Student: What is the target?

Tutor: An Hpt domain-containing protein from Zooshikella, possibly just one domain of it. The site is a mostly helical surface, together with a loop and the N-terminus.

Student: Here is the target: MEHIDLAALQELQEVMEDEYNQLVETFIRDSEQRIAAMDEALAEHDAEQMRELAHSLKGSCLNMFITPLAHLAREIENLARERQLEPISPLILGLQQEFKTVSRLLKETLTD

And the starting nanobody, numbered sequentially: EVQLVESGGGLVQAGGSLRLSCVASGITISDIVLAWYRQPPGNERDWVATIVPVETGYADSVKGRFTVSRDNAKNTLYLQMNSLEPEDTATYYCWDAYTQIWGQGTLVTVSS

Predicted starting complex, target first:
Amino acid sequence: MEHIDLAALQELQEVMEDEYNQLVETFIRDSEQRIAAMDEALAEHDAEQMRELAHSLKGSCLNMFITPLAHLAREIENLARERQLEPISPLILGLQQEFKTVSRLLKETLTD
Amino acid sequence: EVQLVESGGGLVQAGGSLRLSCVASGITISDIVLAWYRQPPGNERDWVATIVPVETGYADSVKGRFTVSRDNAKNTLYLQMNSLEPEDTATYYCWDAYTQIWGQGTLVTVSS
């Protein structure tokens, strides 16, 4: 399974030029914050906040060509929209693990 | 291409046990988030269990009776179902969160 479409990401890097590193660093920081907030939303049984966090993470991942992480976020968004919170806890754990891999790979693409 | 193929369904009396298999091809199961869902006749699909690399989450209705495991050498996900009840009657599906691929399902019928 390809965690990131690196060919597509390389094309984005060429378009962004000097701004690419900031794009990656912003994605990582914002995604860390969103994922941490998902734990809080689950503890508070806040389905609407969960849906909004998952929706935003899904969009960010798709813009960066990070499809497996986007798919996990989409499932969380769908479950939250239907207020089915029970299945979300293990999905957040899977999301955290996938994000750790994705974050490492993205950092390897940074330029000096 | 990713494929998931469920098997092991059948007719069983209440109180009995059954083991379902989900054989994966085109993807290595040790690295991904997988789930079991079930669809009772005439009803919506219900979450049963989700396995991530570090643990498994279960729906409250099956805790203590169902166990998920994976055999990496056979690239197979299992659902061991014990103390079966008529309410467990459903078509059981294996699902891959990363590719969002479903199997074709295997029917379990629990008679009283």
């Amino acid at each position: 399974m390809e965690h990131i479409d690196l060919a597509a990401l390389q094309e984005l890097q060429e378009v962004m030029e000097d701004e690419y590193n900031q794009l990656v660093e912003t994605f990582i920081r914002d995604s860390e914050q969103r994922i941490a907030a998902m734990d809080e939303a689950l503890a508070e049984h806040d389905a609407e906040q969960m849906r909004e966090l998952a929706h935003s993470l899904k969009g960010s991942c798709l813009n960066m060509f990070i499809t497996p992480l986007a798919h996990l976020a989409r499932e969380i968004e769908n479950l939250a929209r239907e207020r089915q919170l029970e299945p979300i806890s293990p999905l957040i754990l899977g999301l955290q693990q996938e994000f750790k891999t994705v974050s490492r790979l993205l950092k390897e693409t940074l330029t000096d | 291409e990713v494929q998931l193929v469920e098997s092991g369904g059948g007719l069983v009396q209440a109180g009995g046990s059954l083991r379902l298999s989900c054989v994966a091809s085109g993807i290595t199961i040790s690295d991904i988030v997988l789930a079991w869902y079930r669809q009772p006749p005439g009803n919506e699909r219900d979450w049963v269990a989700t396995i991530v690399p570090v643990e498994t989450g279960y729906a409250d209705s099956v805790k203590g009776r169902f166990t998920v495991s994976r055999d990496n050498a056979k690239n197979t996900l299992y659902l061991q179902m014990n103390s079966l009840e008529p309410e467990d009657t459903a078509t059981y599906y294996c699902w891959d969160a990363y590719t969002q691929i479903w199997g074709q399902g295997t029917l379990v019928t629990v008679s009283s």

Where do they meet?

Tutor: The binder's CDR1 and CDR3 reach target M1 and L72, CDR2 lies along P90 to Q97, and the framework meets E75 and E86. All structures and effects on binding here are computed, not measured.

Student: Does the binder gain or lose predicted affinity with P53->L/A97->S?

Tutor: It loses a great deal. In CDR2, L53 meets target E98, whereas proline met Q97. In CDR3, S97 gains a backbone hydrogen bond to target R74, but the pose shifts and binder Y37 loses its bond to E75. The starting design remains the current lead.

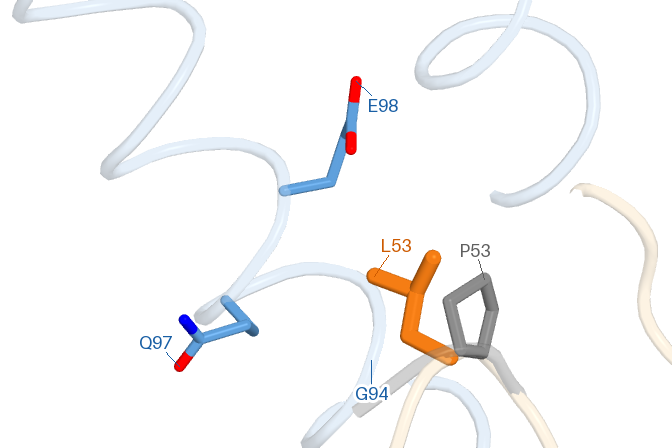
P53->L near target G94, Q97 and E98, with the old binder overlaid on the new pose, the old side chain gray, the new orange and the target blue. Throughout, dashed lines are the polar contacts of just the one model drawn; a bond that most other predictions lack is treated as absent in the text.

Student: Is P53->A/G57->H predicted to improve on the current lead?

Tutor: Yes, and it takes over. A53 only grazes target Q97, but H57, also in CDR2, rests against P90, which glycine hardly reached. Binder V52 moves from G94 to P90 and L93. Better coverage of this nonpolar patch may outweigh losing Y37's hydrogen bond.

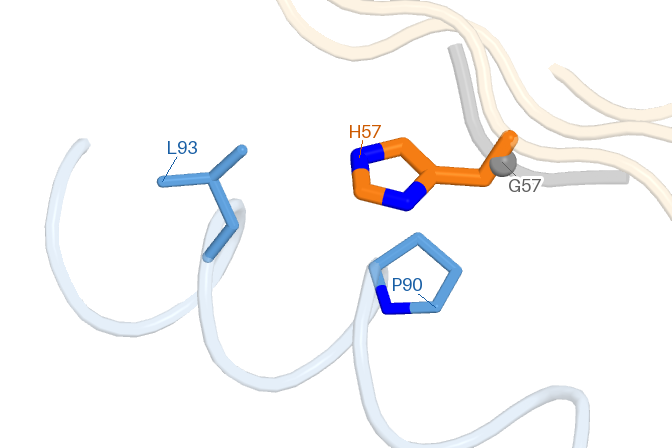
G57->H beside target P90 and L93.

Student: My colleague expects T50->M/Q100->G to bind more poorly. Do the predictions agree?

Tutor: No, modelled binding is stronger, making this the current lead. The longer, flexible M50 in CDR2 reaches target L91 as well as P90. G100 in CDR3 gives up glutamine's hydrogen bond to R74 but bonds to H71 through its backbone. Binder Y37 regains E75, and R45's backbone bonds to Q84. Neither replacement can take sole credit.

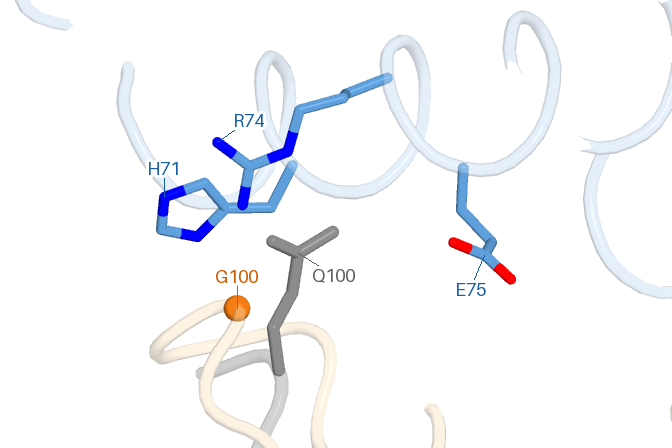
Q100->G near target H71, R74 and E75.

Student: Does predicted affinity rise or fall with M50->V/Y98->L?

Tutor: It falls sharply. Valine retains target P90 but misses L91. In CDR3, Y98 lay against M1, E2 and P68 and hydrogen-bonded to E2 and H71; leucine keeps only M1 and P68. The framework's bonds to Q84 also disappear.

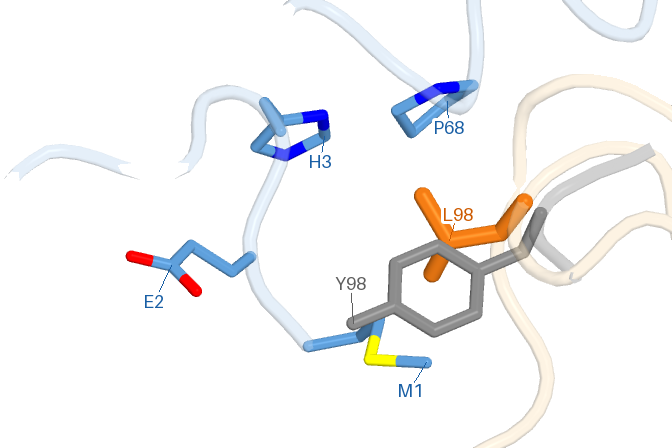
Y98->L near target M1, E2, H3 and P68.

Student: Would E55->P/Y98->N be a predicted improvement?

Tutor: No, a large step backward, and the binder cannot be placed reliably. E55 only brushed target L93. Proline might strain CDR2, and asparagine lacks tyrosine's broad ring, but without a dependable structure these are guesses.

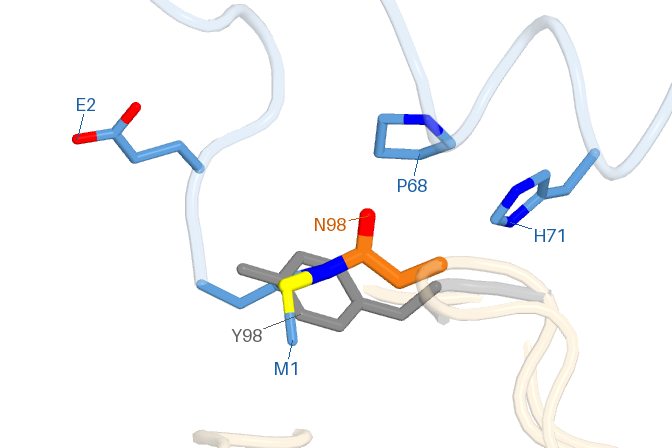
Y98->N with target M1, E2, P68 and H71.

Student: Is M50->R/Y98->L expected to bind more poorly, as my colleague thinks?

Tutor: Yes, far more poorly, again with an uncertain binding position. Arginine would bring a charge to the nonpolar target P90 and L91. It is a plausible culprit, since L98 still gave a defined complex alongside V50.

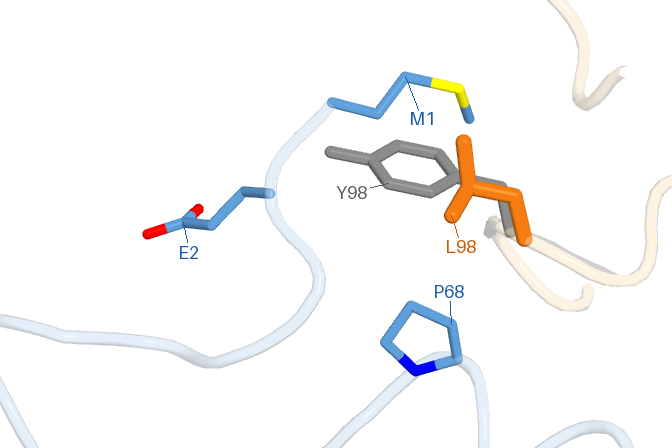
Y98->L overlaid on the earlier design's pose, near target M1, E2 and P68.

Student: Does H57->A/Y98->W gain or lose computed affinity?

Tutor: It loses affinity. Alanine still touches target P90. Tryptophan keeps tyrosine's neighbors and adds H3, but lacks the hydrogen bond to E2's backbone. That missing bond or the smaller side chain at 57 could be responsible.

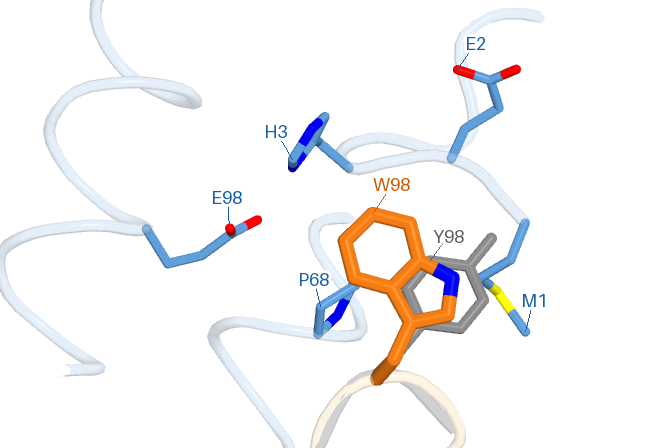
Y98->W among target M1, E2, H3, P68 and E98.

Student: Is M50->Y/W95->M/T99->L predicted to beat the current lead?

Tutor: No, it falls far behind. Y50 hydrogen-bonds to target E75 and reaches L79, P87 and L91, but leaves P90. In CDR3, M95 loses tryptophan's contact with L91, while L99 adds M1. The framework's bonds to Q84 vanish, so the new contacts may come at the expense of the overall fit.

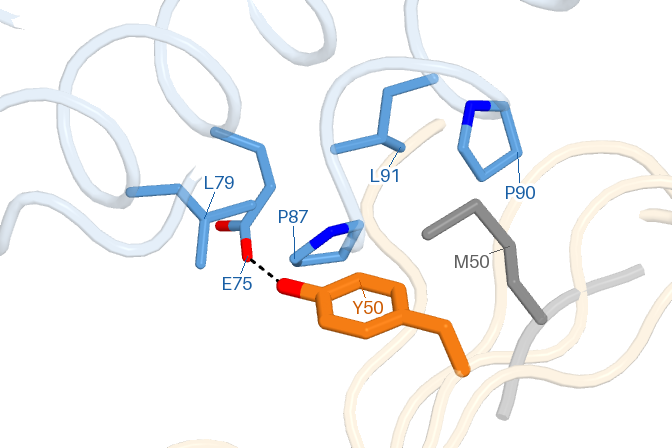
M50->Y among target E75, L79, P87, P90 and L91.

Student: My colleague suspects M50->T/V54->D/H57->G weakens binding. Is that the prediction?

Tutor: Yes, by a wide margin. Restoring the starting residues takes position 50 off target L91 and position 57 off P90, and the bonds to Q84 go too. Position 54 makes no lasting contact either way. Thinner coverage of the nonpolar patch is a likely explanation.

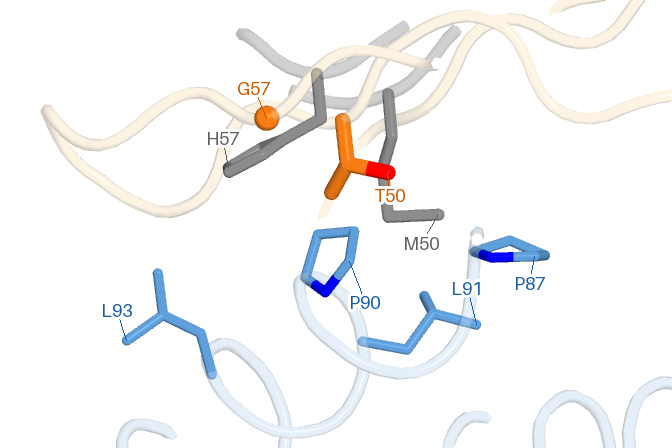
M50->T/H57->G near target P87, P90, L91 and L93.

Student: Which way does predicted affinity move with I32->A/A59->P?

Tutor: Down. Shortening I32 in CDR1 removes its hydrophobic contact with target M1, while position 59 in CDR2 skims E86 as before. Binder V33 also leaves L72, and the bonds to Q84 are lost.

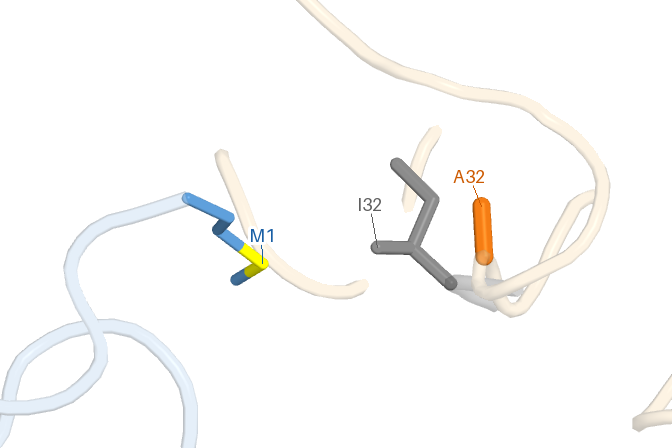
I32->A beside target M1.

Student: Does T28->N/V52->I improve the modelled binding?

Tutor: No, it is much weaker. N28 in CDR1 comes just within reach of target M1, and I52 keeps P90 while trading L93 for G94. Perhaps the extra bulk fits poorly, but these modest changes hardly explain so large a drop.

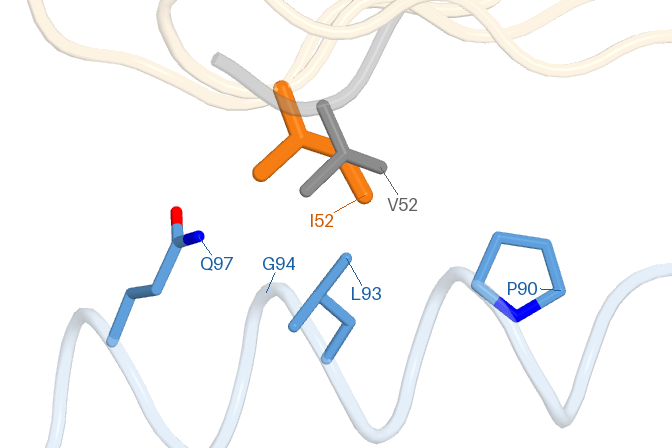
V52->I near target P90, L93, G94 and Q97.

Student: Is my colleague right to expect poorer binding from A59->P/Y98->V?

Tutor: Yes, it is predicted to be weaker. Valine keeps target M1 and the backbone bond to H71 but loses E2 and P68. P59 remains marginal, while neighboring D60 loses both its backbone bond to target E86 and an unfavorable approach to that like charge.

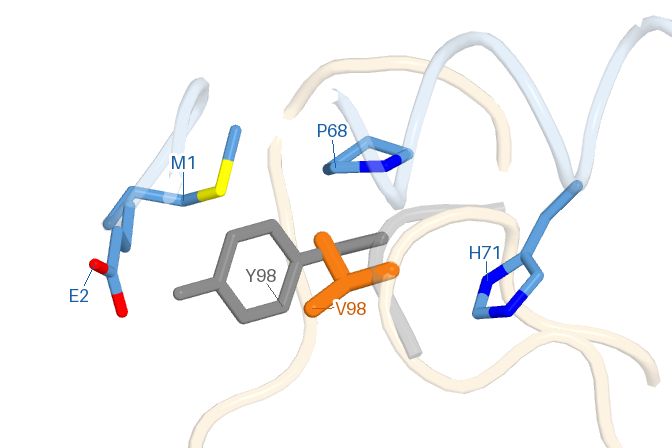
Y98->V with target M1, E2, P68 and H71.

Student: Does T56->K/H57->F/A97->G gain or lose predicted affinity?

Tutor: It gains, and becomes the current lead. F57 covers target L93 as well as P90, plausibly because a nonpolar ring suits that patch. K56 has no persistent contact. G97 gives up alanine's contact with L72 and backbone bond to H71, and G100 loses its H71 bond too. The contacts point to phenylalanine, though its effect is not isolated.

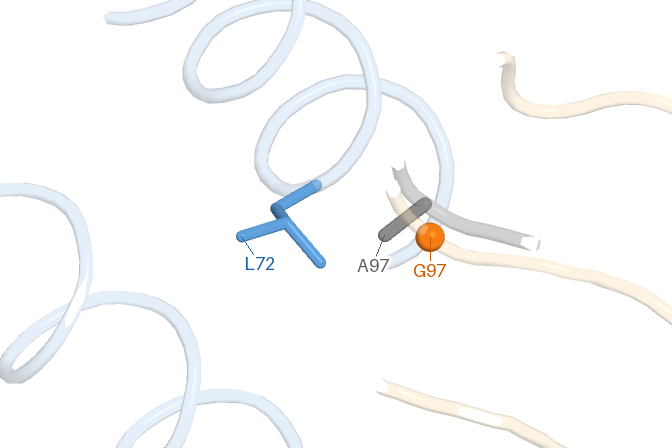
A97->G beside target L72.

Student: Is V33->D/M50->Y a predicted step forward?

Tutor: No, a long step back. In CDR1, V33 sat against target L72; aspartate scarcely reaches it and puts a charge by a hydrophobic surface. Y50 retains P90 and L91, but binder V52 loses P90, perhaps through crowding.

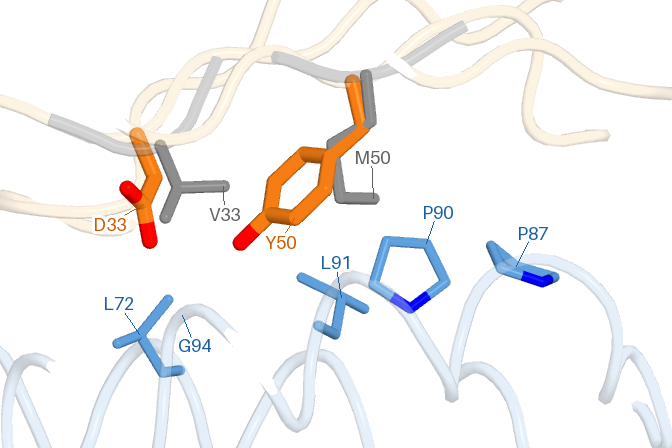
V33->D/M50->Y near target L72, P87, P90, L91 and G94.

Student: My colleague thinks M50->W/T99->L binds more poorly. Does it?

Tutor: Far more poorly, in the model. W50 adds target E75 and P87, including a hydrogen bond to P87's backbone, and L99 preserves the backbone bond to H71. However, binder V52 loses P90 and L93, and W47 loses its bond to Q84. The large ring may displace its neighbors.

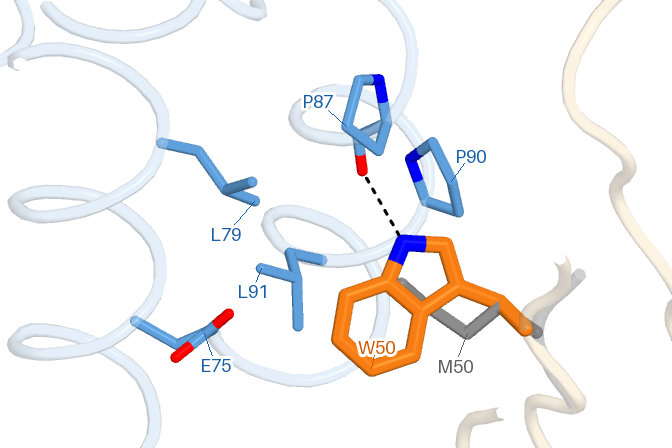
M50->W among target E75, L79, P87, P90 and L91.

Student: Does W95->Y/Y98->W/T99->K raise or lower computed affinity?

Tutor: It lowers it greatly. Y95 keeps target E75 but loses L91. W98 gains H3 and E98 but loses E2, and K99 keeps the backbone bond to H71. Binder I32 also leaves M1. Both ring swaps give up contacts, so either could contribute.

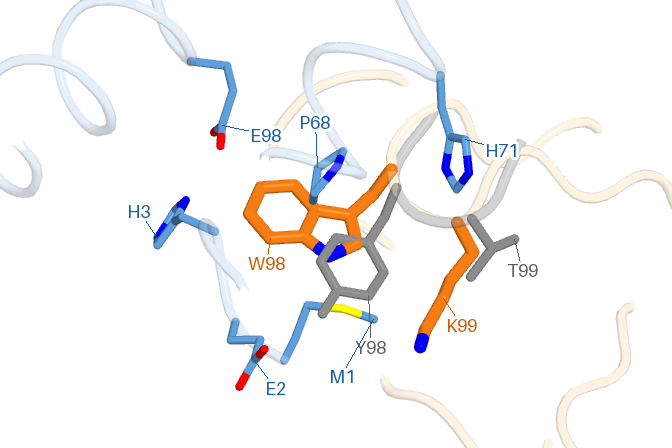
Y98->W/T99->K near target M1, E2, H3, P68, H71 and E98.

Student: Which design is best overall?

Tutor: The one carrying T50->M/P53->A/T56->K/G57->F/A97->G/Q100->G. It is predicted to bind far better than the start, with a confidently modelled interface.

Its sequence is: EVQLVESGGGLVQAGGSLRLSCVASGITISDIVLAWYRQPPGNERDWVAMIVAVEKFYADSVKGRFTVSRDNAKNTLYLQMNSLEPEDTATYYCWDGYTGIWGQGTLVTVSS

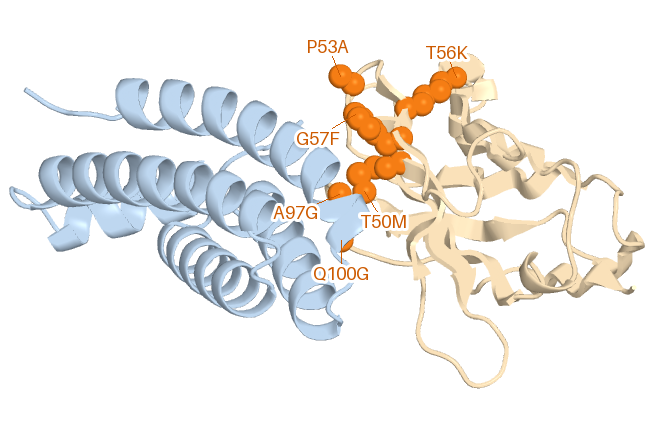
The final complex, with the target pale blue, the binder pale orange and side chains differing from the start as orange spheres.

Student: What does this target want from a binder?

Tutor: The predictions favor nonpolar coverage of target P90, L91 and L93: flexible methionine at binder position 50, compact valine at 52, phenylalanine at 57 and tryptophan at 95. They favor tyrosine at 98, lying against target M1 and P68 and hydrogen-bonding to E2's backbone, with hydrophobic I32 and V33 meeting M1 and L72. Hydrogen bonds to target H71, E75, Q84 and E86 complete the interface.

They argue against charge at binder positions 33 and 50, short or bulky aromatic side chains at 50, and replacing Y98, although each was tried only alongside other replacements. Extra contacts at one position appear to be a poor bargain when its neighbors lose theirs.